Client: How does a small protein grip a surface where greasy side chains lie among charges of both signs? My target is an ArsC/Spx/MgsR family protein from Lactococcus, or possibly one domain of it.

Target sequence: MITIYYNKSDASSKRVLKWMDIHQVAYESYSIKKISKEDLVKILSLTDKGIKEILKQKKCSSQNQVKIEKLYGMNMDEALSYITFHPELLCTPIIFSDNKILVGYNEVEIRQFIPRRFRKRYF

Starting minibinder, 69 residues: MIPPAEVRTPEDLYEYQKQSLELLLRRSSDESERKLIKEFLAEVKRTQKGQFNDEVHGRMMKFIRENLQ

Predicted complex (target, then binder):
Amino acid sequence: MITIYYNKSDASSKRVLKWMDIHQVAYESYSIKKISKEDLVKILSLTDKGIKEILKQKKCSSQNQVKIEKLYGMNMDEALSYITFHPELLCTPIIFSDNKILVGYNEVEIRQFIPRRFRKRYF
Amino acid sequence: MIPPAEVRTPEDLYEYQKQSLELLLRRSSDESERKLIKEFLAEVKRTQKGQFNDEVHGRMMKFIRENLQ
Repeated sequence: MITIYYNKSDASSKRVLKWMDIHQVAYESYSIKKISKEDLVKILSLTDKGIKEILKQKKCSSQNQVKIEKLYGMNMDEALSYITFHPELLCTPIIFSDNKILVGYNEVEIRQFIPRRFRKRYF
Repeated sequence: MIPPAEVRTPEDLYEYQKQSLELLLRRSSDESERKLIKEFLAEVKRTQKGQFNDEVHGRMMKFIRENLQ
């Protein structure tokens, strides 16, 4: 199952949802405000760069910079709980499945979500 | 071994990391690699004790993913 956490006002979120619909890729989507701690643990298991991969890095307000600095002082359980109360810290969209993740829109990397039936056979 | 699809809690993640690293340690004959795996196993223990390091976590997950393929 492909899960997409999006922000309605975000252009990249709109592009990903449109891309999925055009390519008939099945997915479930949720507002980023509804991100669960369980999905954050799953996301953390999929990323090669840790929590920093899903956090806003540029054009971040000074208030958000303070919150991100505070977050890096927490243990894992605390940090993930904190994020569920402060979803404004996250980049959107976040796209993941059991074994794949993509943060933001990328026209090359999004193709990893094309269903298995379009791949070469393995026997 | 817990598959990635079943990781839902921090405890599930620690167990996945531990099981994966222990498997890789059993299969490894390279001394440098064995030392790295042992360092990652120690990091799992530190994380369970509340000493989370995001950068080391990311490198550990990359290592596991690249070597269990």

Consultant: It has to cover nonpolar groups while giving nearby polar ones suitable partners. Here the target offers V41, L44, I51 and M76, the acids E38, D39, D48 and D98, and the lysine K42. All structures and binding effects we discuss are computed, and none is measured. Each trial is compared with the template, the best design so far.

Client: What happens when the binder takes L13M, F52W and M61R together?

Consultant: Predicted binding is much weaker. In the template, L13 on the first helix touches target L44, S45 and M76, loop residue F52 rests on I51, N75 and M76, and M61 meets S45. The variant has no reliable pose. Extra bulk or charge may disturb the fit, but no single change can be blamed.

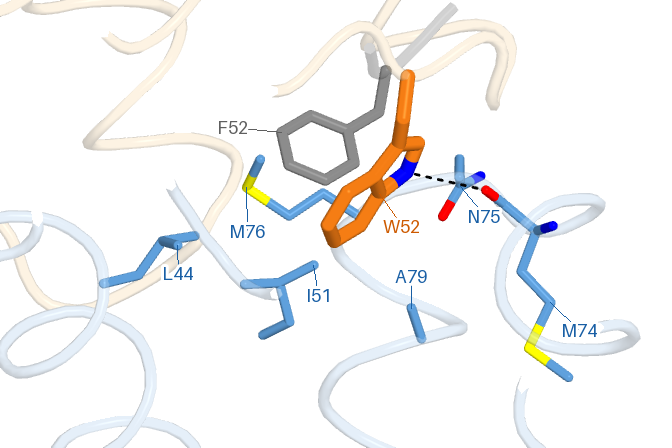
F52W near target I51, N75 and M76, with the old side chain gray, the new one orange and target residues blue. The close-ups each come from a single predicted structure, whose polar contacts are dashed; only those that persist from model to model count as bonds in the text.

Client: And A5K, G58A and R65Y?

Consultant: These give weaker predicted binding. Binder R65, on the third helix, forms a salt bridge with target D48 and a hydrogen bond to the L46 backbone. Tyrosine bonds to the S45 backbone instead and cannot supply the charge. Position 5 also leaves target D98, while A58 gains contact with target K49. The lost bridge is a plausible cause, though not an isolated one.

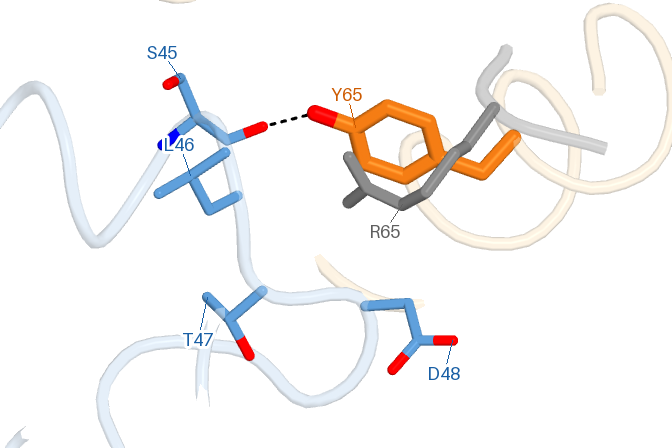
R65Y beside target S45, L46, T47 and D48.

Client: What about V7A, D54N and K62T?

Consultant: Predicted binding becomes far weaker, and no dependable pose emerges. Binder V7 only grazes the target, but D54 hydrogen-bonds to the backbone of target I51 and K52, and K62 lies against D48. Removing either charge could matter, and this trial cannot separate them.

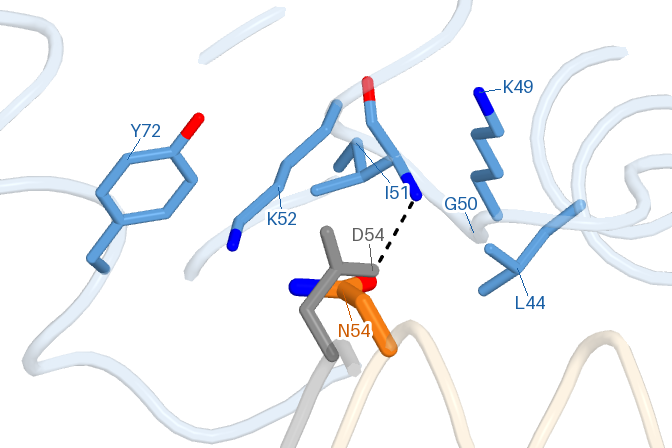
D54N near target G50, I51, K52 and Y72.

Client: Suppose the only change is K62E.

Consultant: Predicted binding is much weaker. Glutamate still lies against target D48, putting two negative charges together where lysine offered a complementary one. Repulsion is the likely explanation. Binder F52 also loses contact with target I51.

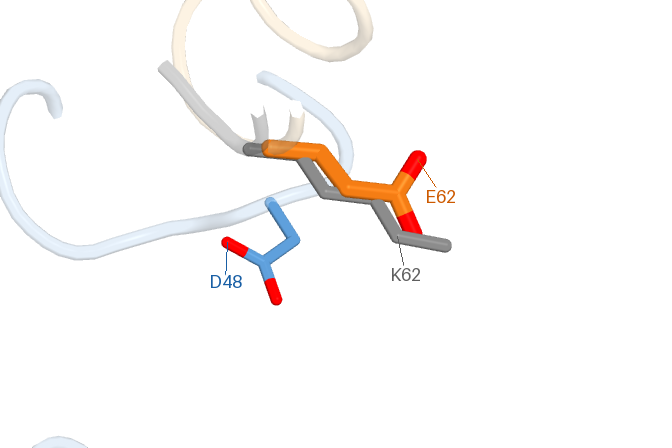
K62E next to target D48.

Client: How does A5L do in the binder's opening loop?

Consultant: Predicted binding is essentially unchanged. Alanine touches target D98, whereas leucine finds no lasting partner, and binder P4 loses its backbone hydrogen bond to target K42. Those losses carry no evident cost here, and the template keeps alanine.

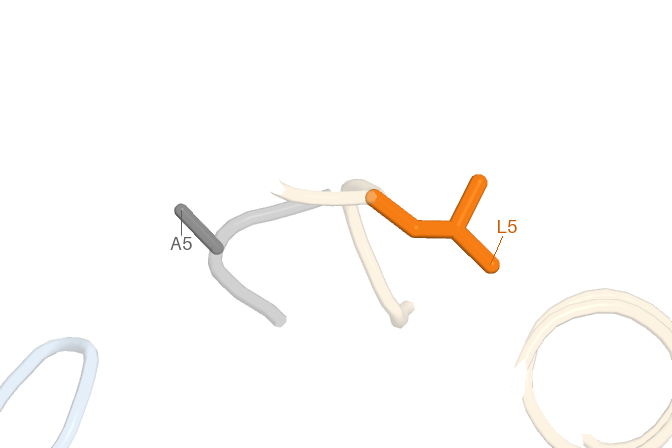
A5L, with the old binder laid onto the new pose and no target residue close enough to draw.

Client: What of A5R, V7A and R59Q?

Consultant: The set makes predicted binding weaker. Arginine at 5 keeps contact with target D98 without forming a salt bridge, and positions 7 and 59 stay marginal. Binder P10 gains target M76, but P4 loses its bond to K42 and L13 leaves L44. A shifted fit may be responsible.

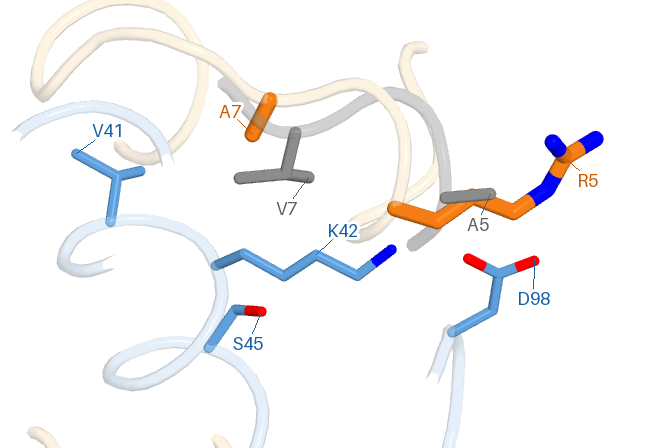
A5R and V7A near target V41, K42, S45 and D98.

Client: And R8E, R59H and K62Y?

Consultant: Much weaker binding is predicted, although the contacts hardly move. Binder position 8 still skims target E38 and V41, while 59 brushes D48 and 62 rests on it. Each change removes a positive charge near a target acid, so poorer charge matching is a reasonable inference for the group.

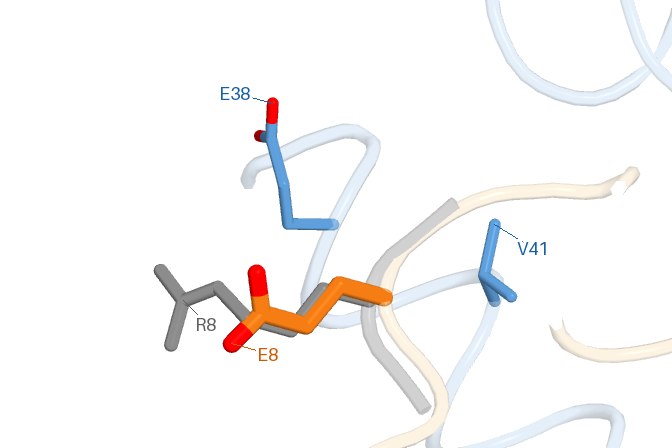
R8E near target E38 and V41.

Client: What does H57N do on the third helix?

Consultant: It makes predicted binding stronger. Histidine sits on target L44 and hydrogen-bonds to its backbone, while the smaller asparagine only brushes L44 and M76. Binder P10 gains target M76, and A5 loses its hold on D98. Perhaps less bulk lets the surfaces settle, but the contacts do not clearly explain the gain. N57 enters the template.

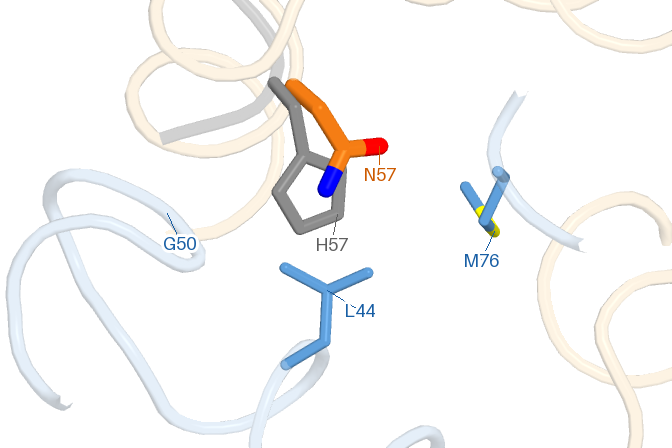
H57N among target L44, G50 and M76.

Client: How about Y14R on the first helix?

Consultant: Predicted binding turns far weaker. The tyrosine ring lies on target M76, which arginine scarcely reaches. Methionine pairs well with aromatic rings, so the loss probably reflects trading that nonpolar cover for a charged group that prefers water.

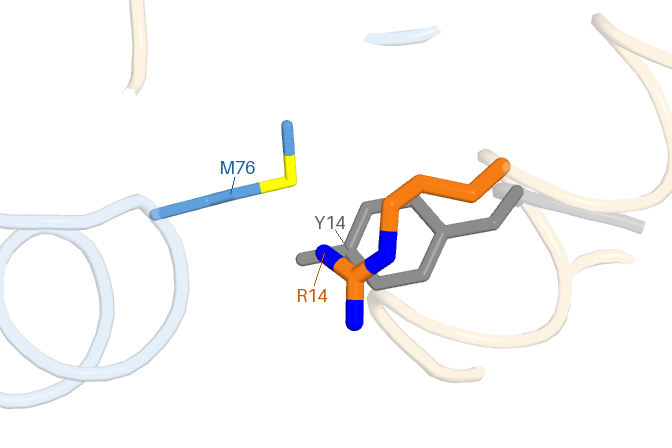
Y14R beside target M76.

Client: And D12N, on the same helix?

Consultant: Here predicted binding is stronger. Neither side chain has a steady target contact, but binder R8 gains a salt bridge with target D39 and settles against K42, while binder D54 leaves target Y72. Removing a nearby acid may free R8 to face the target. N12 is carried forward.

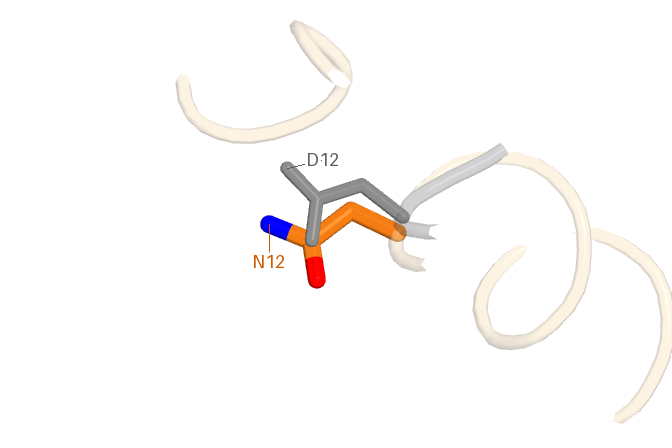
D12N, with no target residue close enough to draw.

Client: What about the binder's K49Q?

Consultant: Predicted binding stays about level. This position on the second helix makes no lasting target contact as lysine or glutamine, so its charge seems unimportant. The template keeps lysine.

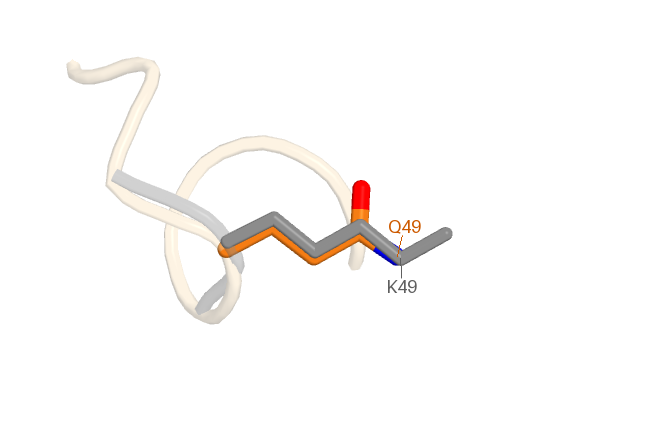
Binder K49Q, with no target residue within drawing range.

Client: What happens with R65H?

Consultant: The prediction is for much weaker binding. In this template, arginine hydrogen-bonds to the backbone of target S45, L46 and T47 and pairs with D48. Histidine retains only the contact with L46, and binder R59 loses its backbone bond to D48. Like tyrosine, histidine lacks arginine's flexible reach and dependable positive charge, which this loop seems to need.

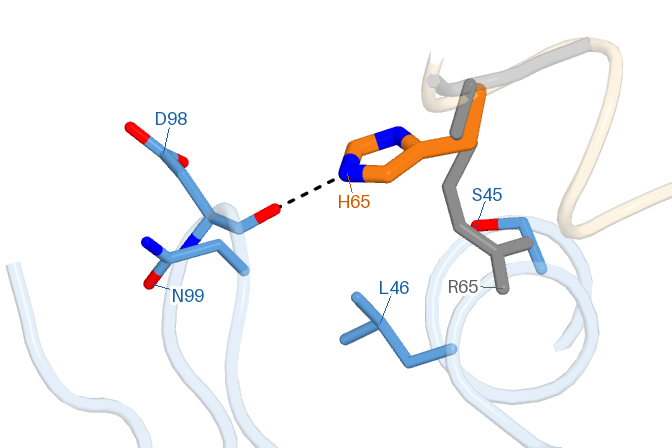
R65H near target S45, L46, D98 and N99, with the old binder laid onto the new pose.

Client: And F52Q?

Consultant: Predicted binding is far weaker. Phenylalanine covers target N75 and M76, and with glutamine there is no trustworthy pose. A polar amide probably cannot replace that nonpolar face. The earlier tryptophan came with other changes, so it says little about whether a larger ring could fit.

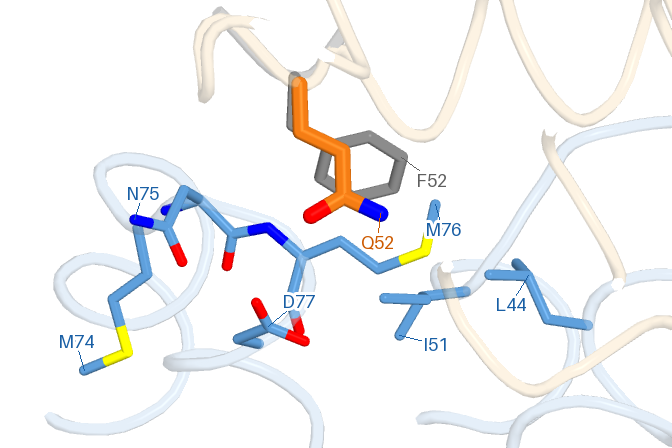
F52Q near target I51, N75 and M76, with the variant laid onto the earlier design's pose.

Client: How do R8G, P10M and F52N fare?

Consultant: They leave predicted binding much weaker. Binder M10 extends from target V41 and M76 to L44, D77 and L80, and N52 bonds to the M74 backbone. However, glycine gives up R8's salt bridges with target D39 and D98, and binder positions 13, 14 and 52 all leave M76. The new contacts apparently cannot compensate, though methionine's own effect is unknown.

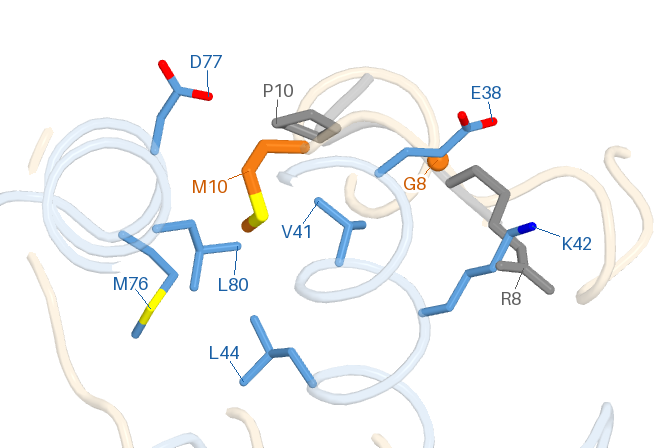
P10M and R8G near target E38, V41, K42, L44 and M76.

Client: What does A5L do on the present template?

Consultant: This time predicted binding is weaker. Alanine lightly touches target K42 and D98, leucine has no steady partner, and binder P4 again loses its bond to K42, while P10 gains target D77. The loop may matter more now that R8 is engaged, since the same change was neutral before.

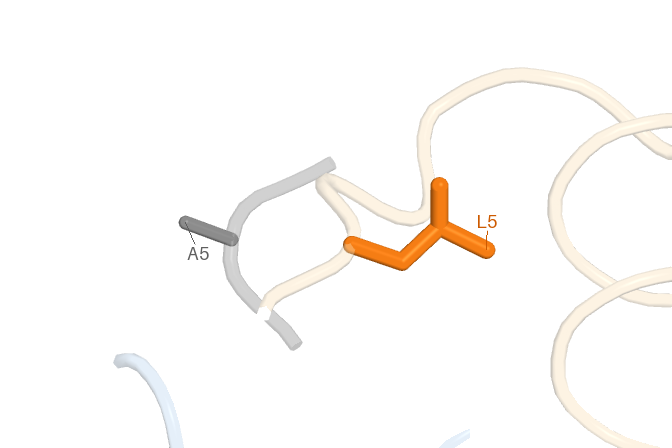
A5L, with the old binder laid onto the new pose and no target residue near enough to show.

Client: What about P3K, E22R and Q48E in the binder?

Consultant: Together they give stronger predicted binding. These positions, in the opening loop and the first and second helices, have no steady target contact before or after, so contacts do not explain it. Longer-range electrostatics or the binder's own shape might. All three join the template, with no individual credit.

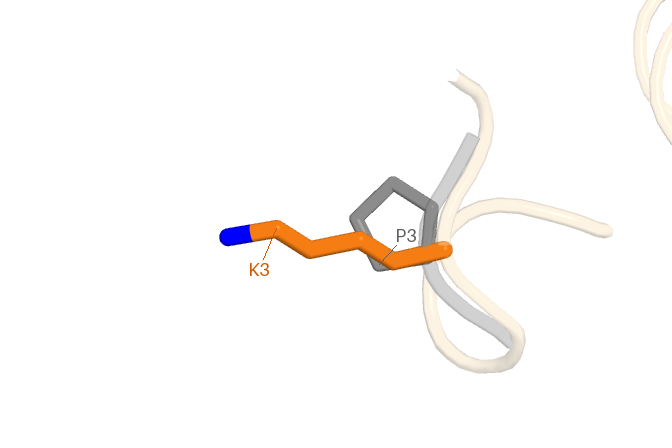
P3K, with no target residue close enough to draw.

Client: And D54Q?

Consultant: Predicted binding holds about steady. Aspartate bonds to the backbone of target I51 and K52, while glutamine keeps the I51 bond and trades contact with G50 for Y72. Binder P10 gains target M76 and L80, as L13 leaves M76 and F52 leaves I51. A negative charge seems dispensable here, which cautions against blaming D54N alone earlier. Aspartate stays.

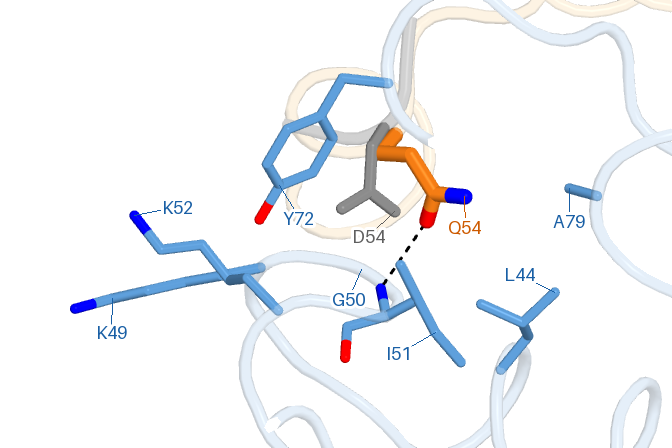
D54Q near target G50, I51, K52 and Y72.

Client: How does the binder's K49Q behave in this background?

Consultant: Again, predicted binding is about the same. Neither side chain engages the target steadily, and lysine remains.

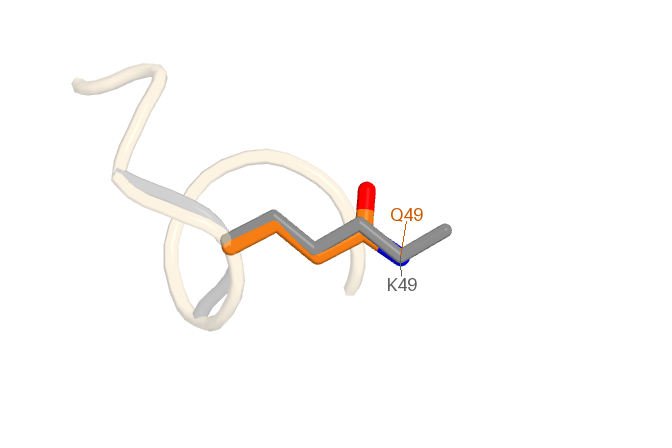
Binder K49Q, with no target residue near enough to show.

Client: Which design comes out best overall?

Consultant: The one carrying P3K, D12N, E22R, Q48E and H57N. Its predicted binding is much stronger than the start's, and its interface is modelled with confidence.

Final sequence: MIKPAEVRTPENLYEYQKQSLRLLLRRSSDESERKLIKEFLAEVKRTEKGQFNDEVNGRMMKFIRENLQ

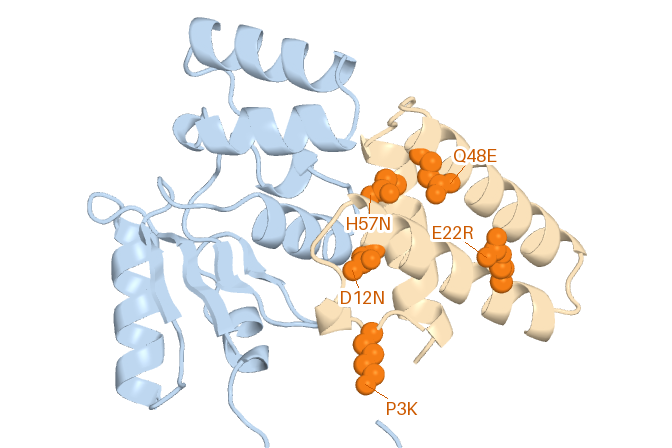
The whole final complex, with the target pale blue, the binder pale orange and side chains that differ from the start as orange spheres.

Client: So what does this target want from a binder?

Consultant: The predictions favor nonpolar cover over target M76, V41 and I51, supplied by binder P10, L13, Y14 and F52, with the aromatic rings at 14 and 52 best supported. Around that patch they favor positive side chains facing target acids: R8 toward D39 and D98, and K62 and R65 toward D48. R65 also bonds to the target backbone from S45 to T47. Position 54 suits a hydrogen-bond acceptor for the I51 backbone, either aspartate or glutamine. Asparagine is preferred to histidine at 57 and to aspartate at 12, and alanine at 5 is compatible with P4's bond to target K42.

The predictions argue against an acid at 62, histidine at 65, leucine at 5 once R8 is engaged, and trading the rings over target M76 for arginine or glutamine. They also discourage counting contacts as a guide, since the favored changes themselves touch the target little or not at all.